Fitting a helical minibinder to an sce7726 family protein

A tyrosine on a strand of the target, an sce7726 family protein from Gammaproteobacteria, offers a binder both an aromatic ring to lean against and a backbone available for hydrogen bonds. Nearby lie valines, arginines and a helical stretch bearing leucines. Structures and outcomes here are all computed, and none has been tested by experiment.

Target sequence: MKMLNDSLIRTEFVRKYIKDQSIVFHELAVKRGIAIADIVTVNSFAHCYEIKSDVDSLARLPTQVNAFSDVFRKVTLITTLKHLTKAQSIIPSWWGLIVARKEKEEVIFNYVRKSKKNPKDTSPDLLKILWNDELKSILSSRNIPFKKGFNRDELVNVIIKNSSAKFINDMFFAKMNERVNQSHHK

Starting binder sequence: SEEEAARELQNSRISAIEHNVREQISSKEAAARIIARMKEMAKQGVPIEDILAVALDENSKELQ

A model of the two together, with the target as the first chain:
């Protein structure tokens, strides 16, 4: 029986399609850990690629749909023929869909559809990926007042009240780029 | 039965691909060619897995 696991799909997808990306994250926790995104690319926007291989169940997919749809401008499910019909019935129509299949010794990726832009404003939950120090850094660099004791939700709310969606995406990209160039911000 | 379930699964995979071909490919002529090829391959007795592989490849190329 021909089976594709997460490791094989992840390795081959990154090798073939995510070349020279300056910002790629694996296993990115979102929504306070409710869900973990398999692959996130960050450029002018955040794009989540979630993998459901032959060995996975779809049991967590409805929860992941809710979490990832709150956070990312684009989301693409990478799955297999085993899961195609059921997964398509679960994911929103704006999510992209890729079928991974094994042909001889090669993994082939076929787009069923490309992701559309998320219809929801994702700014609040996107900013909540950042640490409190990163959020405070954004506010300080803009001379926006805040209380040092503010929690993440409070810091995010102040940024949203004082910023355009474009600025928020630009700052998110800048902070995530800093993470790639350095260890985790401490 | 297991035979009925397997046939229904394969039919649903065919239908899902046909639906996405119609919805995602802007050229109605290109979409029609892909679907006609699927039907012709089925008529010739080509195994369903091979039909799906060809249809997925053609659909993916049209979306690039």
């Amino acid at each position: 029986m021909k089976m594709l696991n997460d490791s094989l799909i992840r390795t081959e997808f990154v090798r073939k399609y995510i070349k020279d990306q300056s910002i790629v994250f694996h296993e990115l926790a979102v929504k306070r850990g409710i869900a973990i995104a398999d692959i996130v690319t960050v450029n002018s926007f955040a794009h989540c690629y979630e993998i459901k291989s032959d060995v996975d169940s779809l049991a967590r997919l409805p929860t992941q749909v809710n979490a990832f749809s709150d956070v990312f401008r684009k989301v693409t499910l990478i799955t297999t023929l085993k899961h195609l019909t059921k997964a398509q019935s679960i994911i929103p129509s704006w999510w992209g869909l890729i079928v991974a299949r094994k042909e001889k010794e090669e993994v082939i990726f076929n787009y069923v559809r490309k992701s559309k832009k998320n219809p929801k404003d994702t700014s609040p939950d996107l900013l909540k990926i950042l640490w409190n120090d990163e959020l405070k850094s954004i506010l300080s660099s803009r001379n926006i007042p805040f209380k040092k004791g503010f929690n993440r939700d409070e810091l995010v709310n102040v940024i949203i009240k004082n910023s355009s969606a474009k600025f928020i995406n630009d700052m998110f990209f800048a902070k995530m780029n800093e993470r790639v160039n350095q260890s985790h911000h401490k | 039965s297991e035979e009925e379930a397997a046939r229904e699964l394969q039919n649903s995979r065919i239908s899902a691909i046909e639906h996405n071909v119609r919805e995602q490919i802007s050229s109605k002529e290109a979409a029609a060619r892909i679907i006609a090829r699927m039907k012709e391959m089925a008529k010739q007795g080509v195994p369903i897995e091979d039909i799906l592989a060809v249809a997925l490849d053609e659909n993916s190329k049209e979306l690039q």

The binder has 64 residues, and every target residue discussed, including that tyrosine, Tyr111, is numbered above 80. Binder helix 1 mainly faces the target's helical stretch, while helix 3 follows its strands. Each variant is made from, and compared with, the best design so far, called the parent sequence.

1. A16G/D50E changes binder Ala16, which grazes target Thr85 and Gln88, and Asp50, which has no lasting contact. The predicted effect on binding is detrimental, and the parent stays. No reliable complex emerges, but glycine may loosen the helix while removing a small contact.

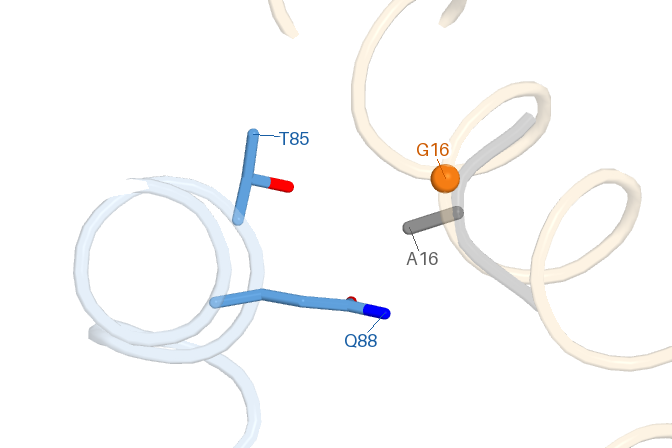
A16G beside target Thr85 and Gln88, with the old side chain gray, the new residue orange and the target residues blue. Here and below, any dashes link polar atoms that lie close in one sampled model; the text follows the consensus of the predictions, so the two can differ.

2. R13H/L63F replaces Arg13, hydrogen-bonded to the backbone of target Leu81, and Leu63, which rests on Tyr111 and bonds through its backbone to Lys114. On this prediction, the pair would make binding far weaker. The binder's placement is uncertain; rigid rings may fit poorly where more flexible chains sat.

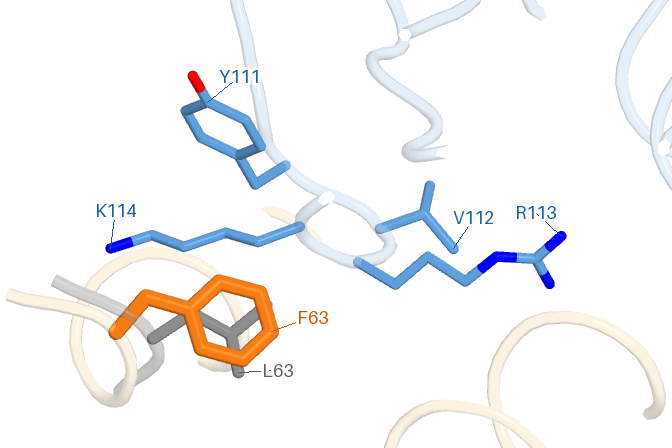
L63F with target Tyr111, Val112, Arg113 and Lys114.

3. R13W/L56Q/N59I/L63E alters the same two residues, plus Leu56, against target Val99 and Asn110, and Asn59, bonded to the backbone of Tyr111 and Val112. Versus the parent, the variant is predicted to bind far worse. It has no dependable pose. Making both leucines polar plausibly costs hydrophobic contact, though no mutation is isolated.

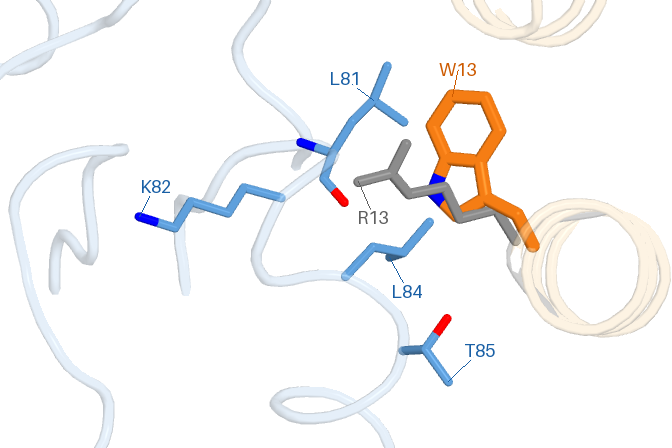
R13W laid onto the parent's pose, near target Leu81, Lys82, Leu84 and Thr85.

4. N20R/L56T changes Asn20, which bonds to target Gln88 and touches Val112, and Leu56, beside Val99. The computed effect on binding is strongly detrimental. New contacts cannot be assigned, but arginine may be too long for its space and threonine too short to cover the valine.

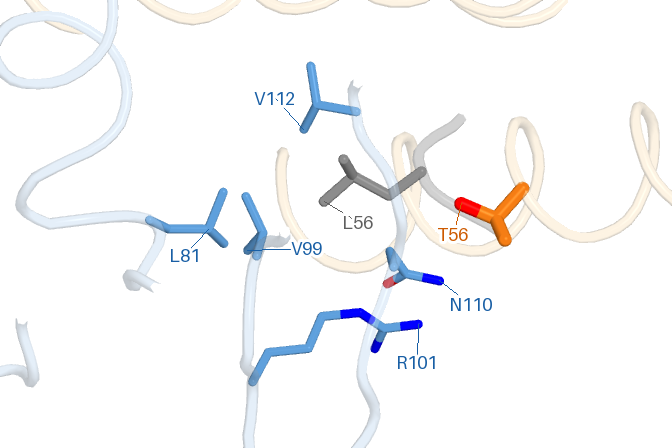
L56T overlaid on the parent's pose, with target Leu81, Val99 and Asn110.

5. S12A/A16T replaces Ser12, hydrogen-bonded to target Thr85, and Ala16, in glancing contact with Thr85 and Gln88. On this prediction, binding would be far stronger, and the variant becomes the parent sequence. Ala12 bonds to Thr85 through its backbone, while Thr16 meets Leu84 and also bonds to Thr85. Threonine's methyl and hydroxyl groups seem suited to this mixed surface, although alanine's preference for helices may contribute too.

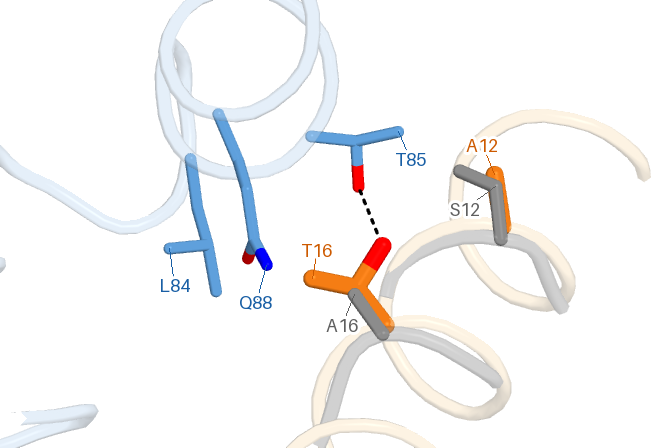
A16T and S12A with target Leu84, Thr85 and Gln88.

6. A12T/N59W changes Ala12, bonded to target Thr85, and Asn59, bonded to the strand backbone. Versus the new parent, modelled binding is much worse. No clear arrangement is found; branching at position 12 or a bulky indole at 59 could hold the helices away from the target.

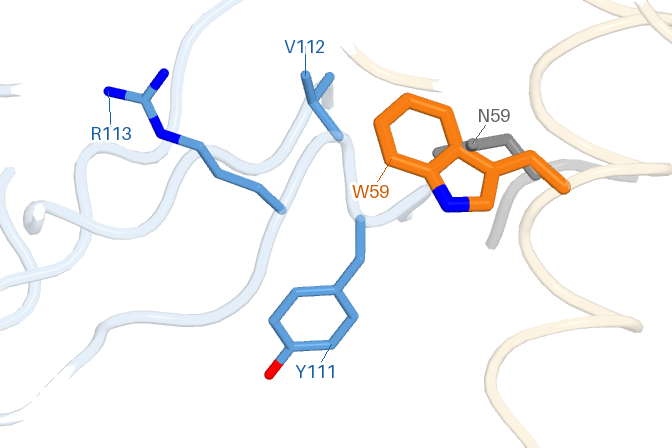
N59W beside target Tyr111, Val112 and Arg113.

7. A12N/D57K alters Ala12, next to target Thr85, and Asp57, which forms a salt bridge with Arg101, bonds to Asn110 and lies near Glu103. The expected effect on binding is severely detrimental. The pose is unresolved, but repulsion between lysine and Arg101 could outweigh any relief from removing a negative charge near Glu103.

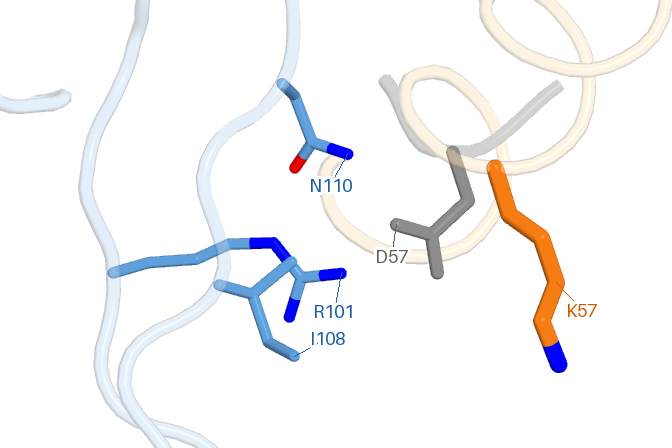
D57K laid onto the parent's pose, with target Arg101, Ile108 and Asn110.

8. Q24N/S60E replaces Gln24, lying against target Arg113, and Ser60, which touches Asn110 and bonds to the Tyr111 backbone. On this prediction, binding would be much weaker. Both positions keep their contacts, and Glu60 adds a hydrogen bond to Asn110, yet binder Leu63 loses its bond to Lys114. The larger glutamate may displace the end of the helix, so that a local gain carries a cost elsewhere.

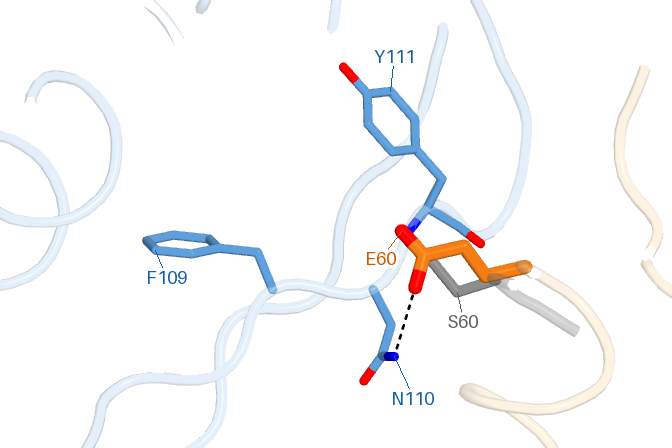
S60E with target Phe109, Asn110 and Tyr111.

9. L56F/N59Q changes Leu56, on target Val99 and Asn110, and Asn59, on the backbone of Tyr111 and Val112. Against the parent, this variant is computed to bind far worse. Its contacts are uncertain, but both side chains grow, which may crowd helix 3 against the strands.

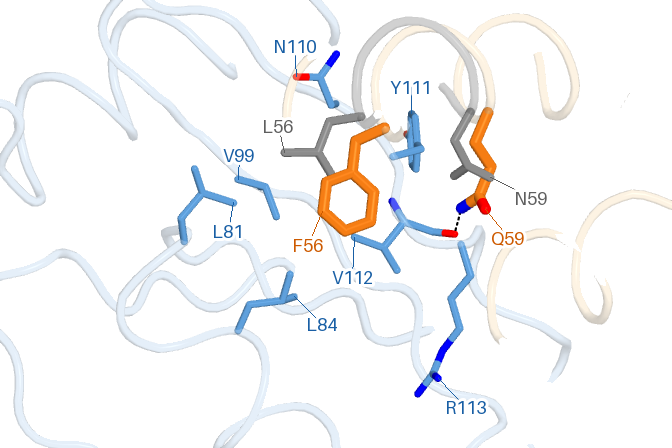
L56F and N59Q with target Val99, Asn110, Tyr111 and Val112.

10. R13I/N20H replaces Arg13, which touches target Leu81 and bonds to its backbone, and Asn20, the partner of Gln88 and Val112. The predicted effect on binding is strongly detrimental. Ile13 only brushes the target, and His20 lies against Val112 and Arg113 without bonding to Gln88. Binder Thr16 and Leu63 also lose their packing against Leu84 and Tyr111, respectively, suggesting that the missing hydrogen bonds help seat the whole binder.

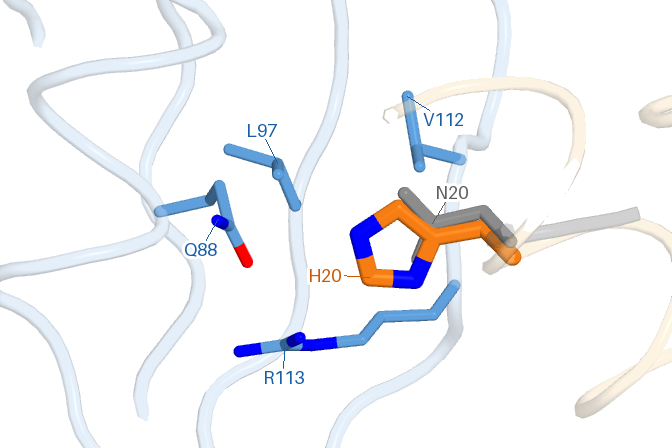
N20H with target Gln88, Leu97, Val112 and Arg113.

11. T16Y/L63Q alters Thr16, on target Leu84 and Thr85, and Leu63, on Tyr111 and Lys114. On this prediction, the pair would weaken binding greatly. No trustworthy complex results. Tyrosine may overfill the space that threonine occupies, and glutamine offers a poorer hydrophobic partner for the target's ring.

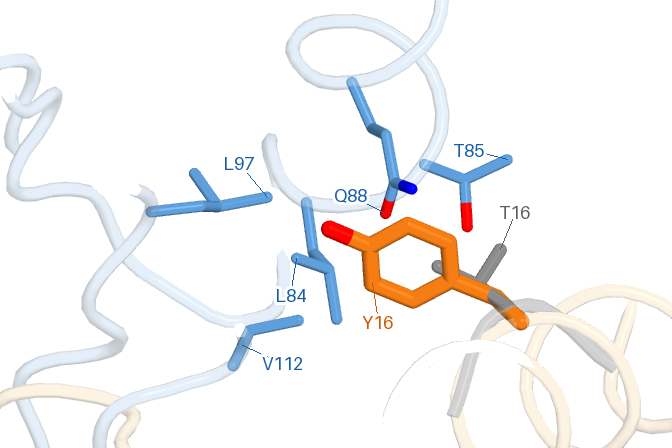
T16Y overlaid on the parent's pose, near target Leu84, Thr85 and Gln88.

12. R13Q/E58L changes Arg13, bonded to and resting against target Leu81, and Glu58, which makes no regular contact. The variant is predicted to bind better than the parent, and both mutations are carried forward. Gln13 keeps the hydrogen bond to the Leu81 backbone, and Ala12 now nestles against Thr85. A neutral donor apparently suffices at 13. Leu58 might help within the binder, but the two effects cannot be separated.

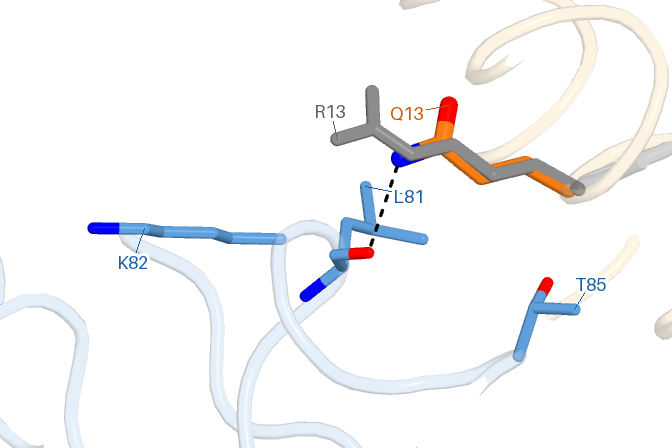
R13Q with target Leu81, Lys82 and Thr85.

13. A53Q/D57N replaces Ala53, which just reaches target Arg101, and Asp57, paired with Arg101 and Asn110. The modelled effect on binding is highly detrimental. Gln53 hydrogen-bonds to both target residues, while Asn57 holds neither and the binder shifts. Despite new contacts elsewhere, binder Leu52 leaves Leu81, and Leu56 leaves Leu81 and Val99. The added bonds probably cannot repay the lost salt bridge and hydrophobic packing.

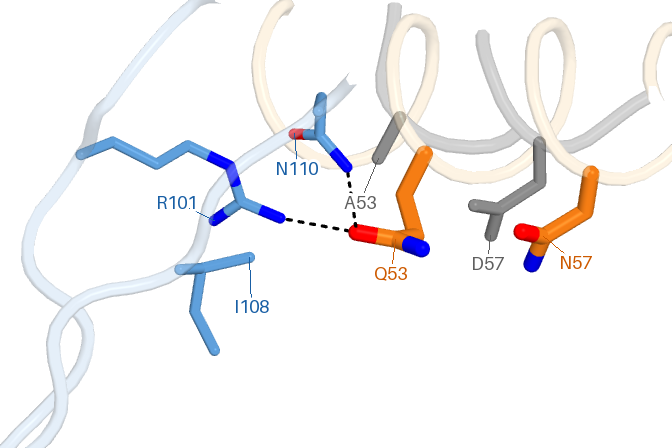
A53Q and D57N with target Arg101, Ile108 and Asn110, the parent laid onto the new pose.

14. Q24K/L52I/N59V/L63I changes Gln24 on target Arg113, Leu52 on Leu81, Asn59 on the strand backbone, and Leu63 on Tyr111, Arg113 and Lys114. On this prediction, binding would be far weaker. The binder cannot be placed reliably. Three β-branched residues may strain helix 3, and lysine may repel Arg113.

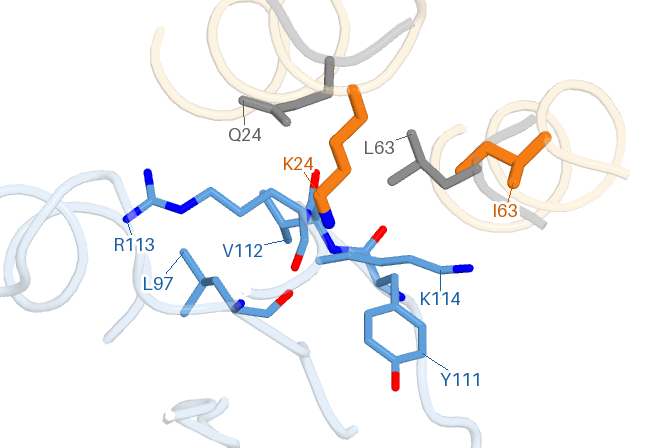
L63I and Q24K laid onto the parent's pose, with target Tyr111, Arg113 and Lys114.

15. A12G/L56A alters Ala12, against target Thr85, and Leu56, which spans Leu81, Val99 and Asn110. Versus the parent, expected binding is much worse. No pose is well supported. Alanine would probably leave a gap between the target's helix and strands, while glycine could destabilize binder helix 1.

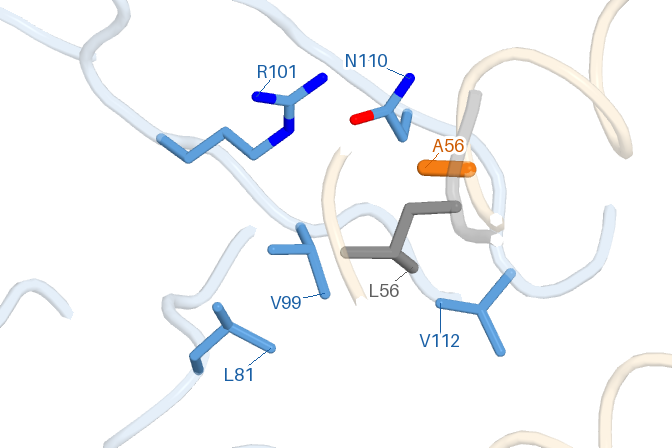
L56A overlaid on the parent's pose, near target Leu81, Val99 and Asn110.

16. N20D/A53E/S60I/L63M replaces Asn20 at target Gln88, Ala53 near Arg101, and Ser60 and Leu63, both against Tyr111. The computed effect on binding is strongly detrimental. Without a credible structure the cause is open, though partly burying a charge at 20 or crowding the strand at 60 could each contribute.

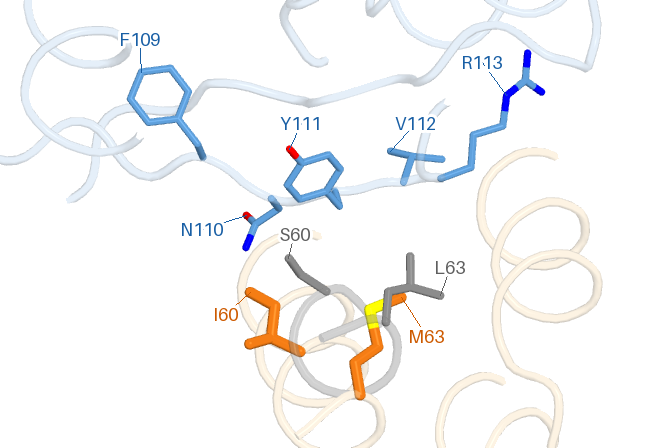
S60I and L63M laid onto the parent's pose, along target Phe109 to Arg113.

17. N20R/L56I/S60V/L63A changes Asn20 at target Gln88, Leu56 at Leu81 and Val99, and the Tyr111 neighbors Ser60 and Leu63. On this prediction, the set would make binding much weaker. The geometry is again uncertain. Branching close to the backbone at 56 and 60 may spoil the fit, and alanine would cover less of the tyrosine.

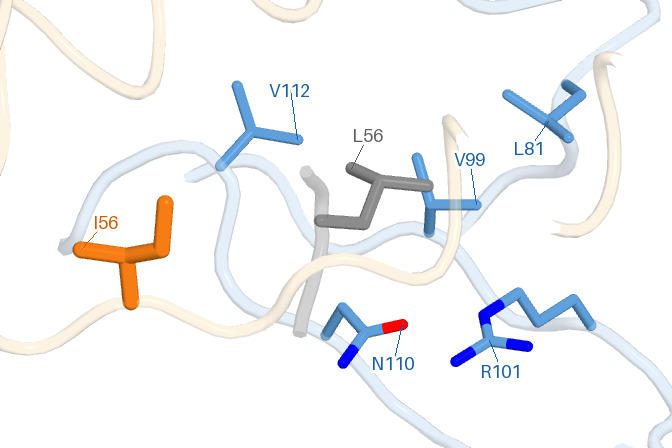
L56I overlaid on the parent's pose, with target Leu81, Val99 and Asn110.

18. Q10A/E18M/I48A/N59L replaces Gln10, Glu18 and Ile48, none in sustained contact with the target, and Asn59, bonded to the backbone of Tyr111 and Val112. Versus the parent, the variant is predicted to bind better, and all four mutations are kept. Leu59 gives up those hydrogen bonds to lie against Val112, which Leu63 now also touches, while Ala12 loses its packing against Thr85. Covering the valine with a helix-favoring residue may outweigh the lost bonds, although the other three mutations could act through the binder's fold.

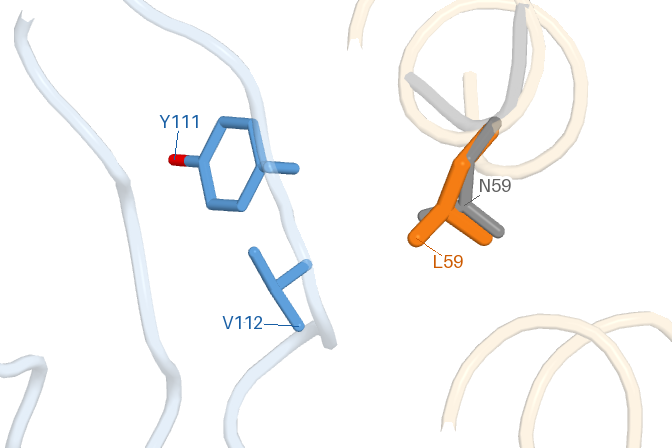
N59L with target Tyr111 and Val112.

Variant 18 is the best design overall, with a confidently modelled interface and far better predicted binding than the start. It carries Q10A/S12A/R13Q/A16T/E18M/I48A/E58L/N59L.

Final binder sequence: SEEEAARELANAQISTIMHNVREQISSKEAAARIIARMKEMAKQGVPAEDILAVALDLLSKELQ

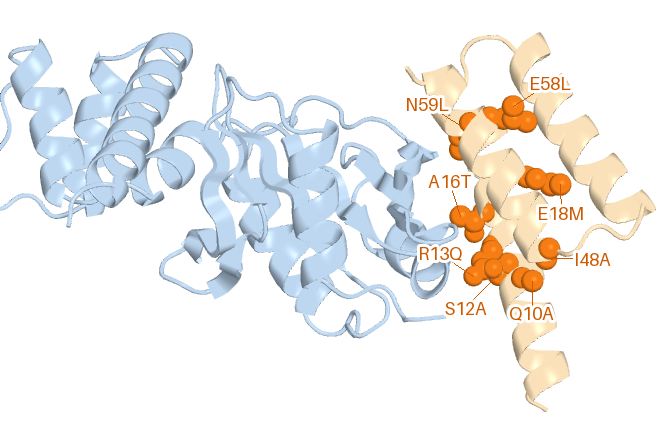
The final complex, with the target pale blue, the binder pale orange and side chains that differ from the start as orange spheres.

Because every variant combines mutations, preferences at single positions remain inferences. On binder helix 1, the predictions favor modest side chains that hydrogen-bond to the target's helical stretch: alanine at 12 and threonine at 16 for Thr85, a flexible donor such as glutamine at 13 for the Leu81 backbone, and asparagine at 20 for Gln88. Thr16 and Ile17 cover target Leu84, and neutral Gln24 lies along Arg113.

On helix 3, they favor leucines at 52, 56, 59 and 63, forming a hydrophobic ridge across target Leu81, Val99, Val112 and Tyr111. Beside that ridge, they favor an acidic residue at 57 for Arg101 and a small serine at 60 for the Tyr111 backbone. The changes to avoid, on these predictions, are glycine in helix 1, aromatic rings at the close contacts tested, polar or β-branched replacements for the leucines, extra bulk at 60, and loss of the negative charge at 57.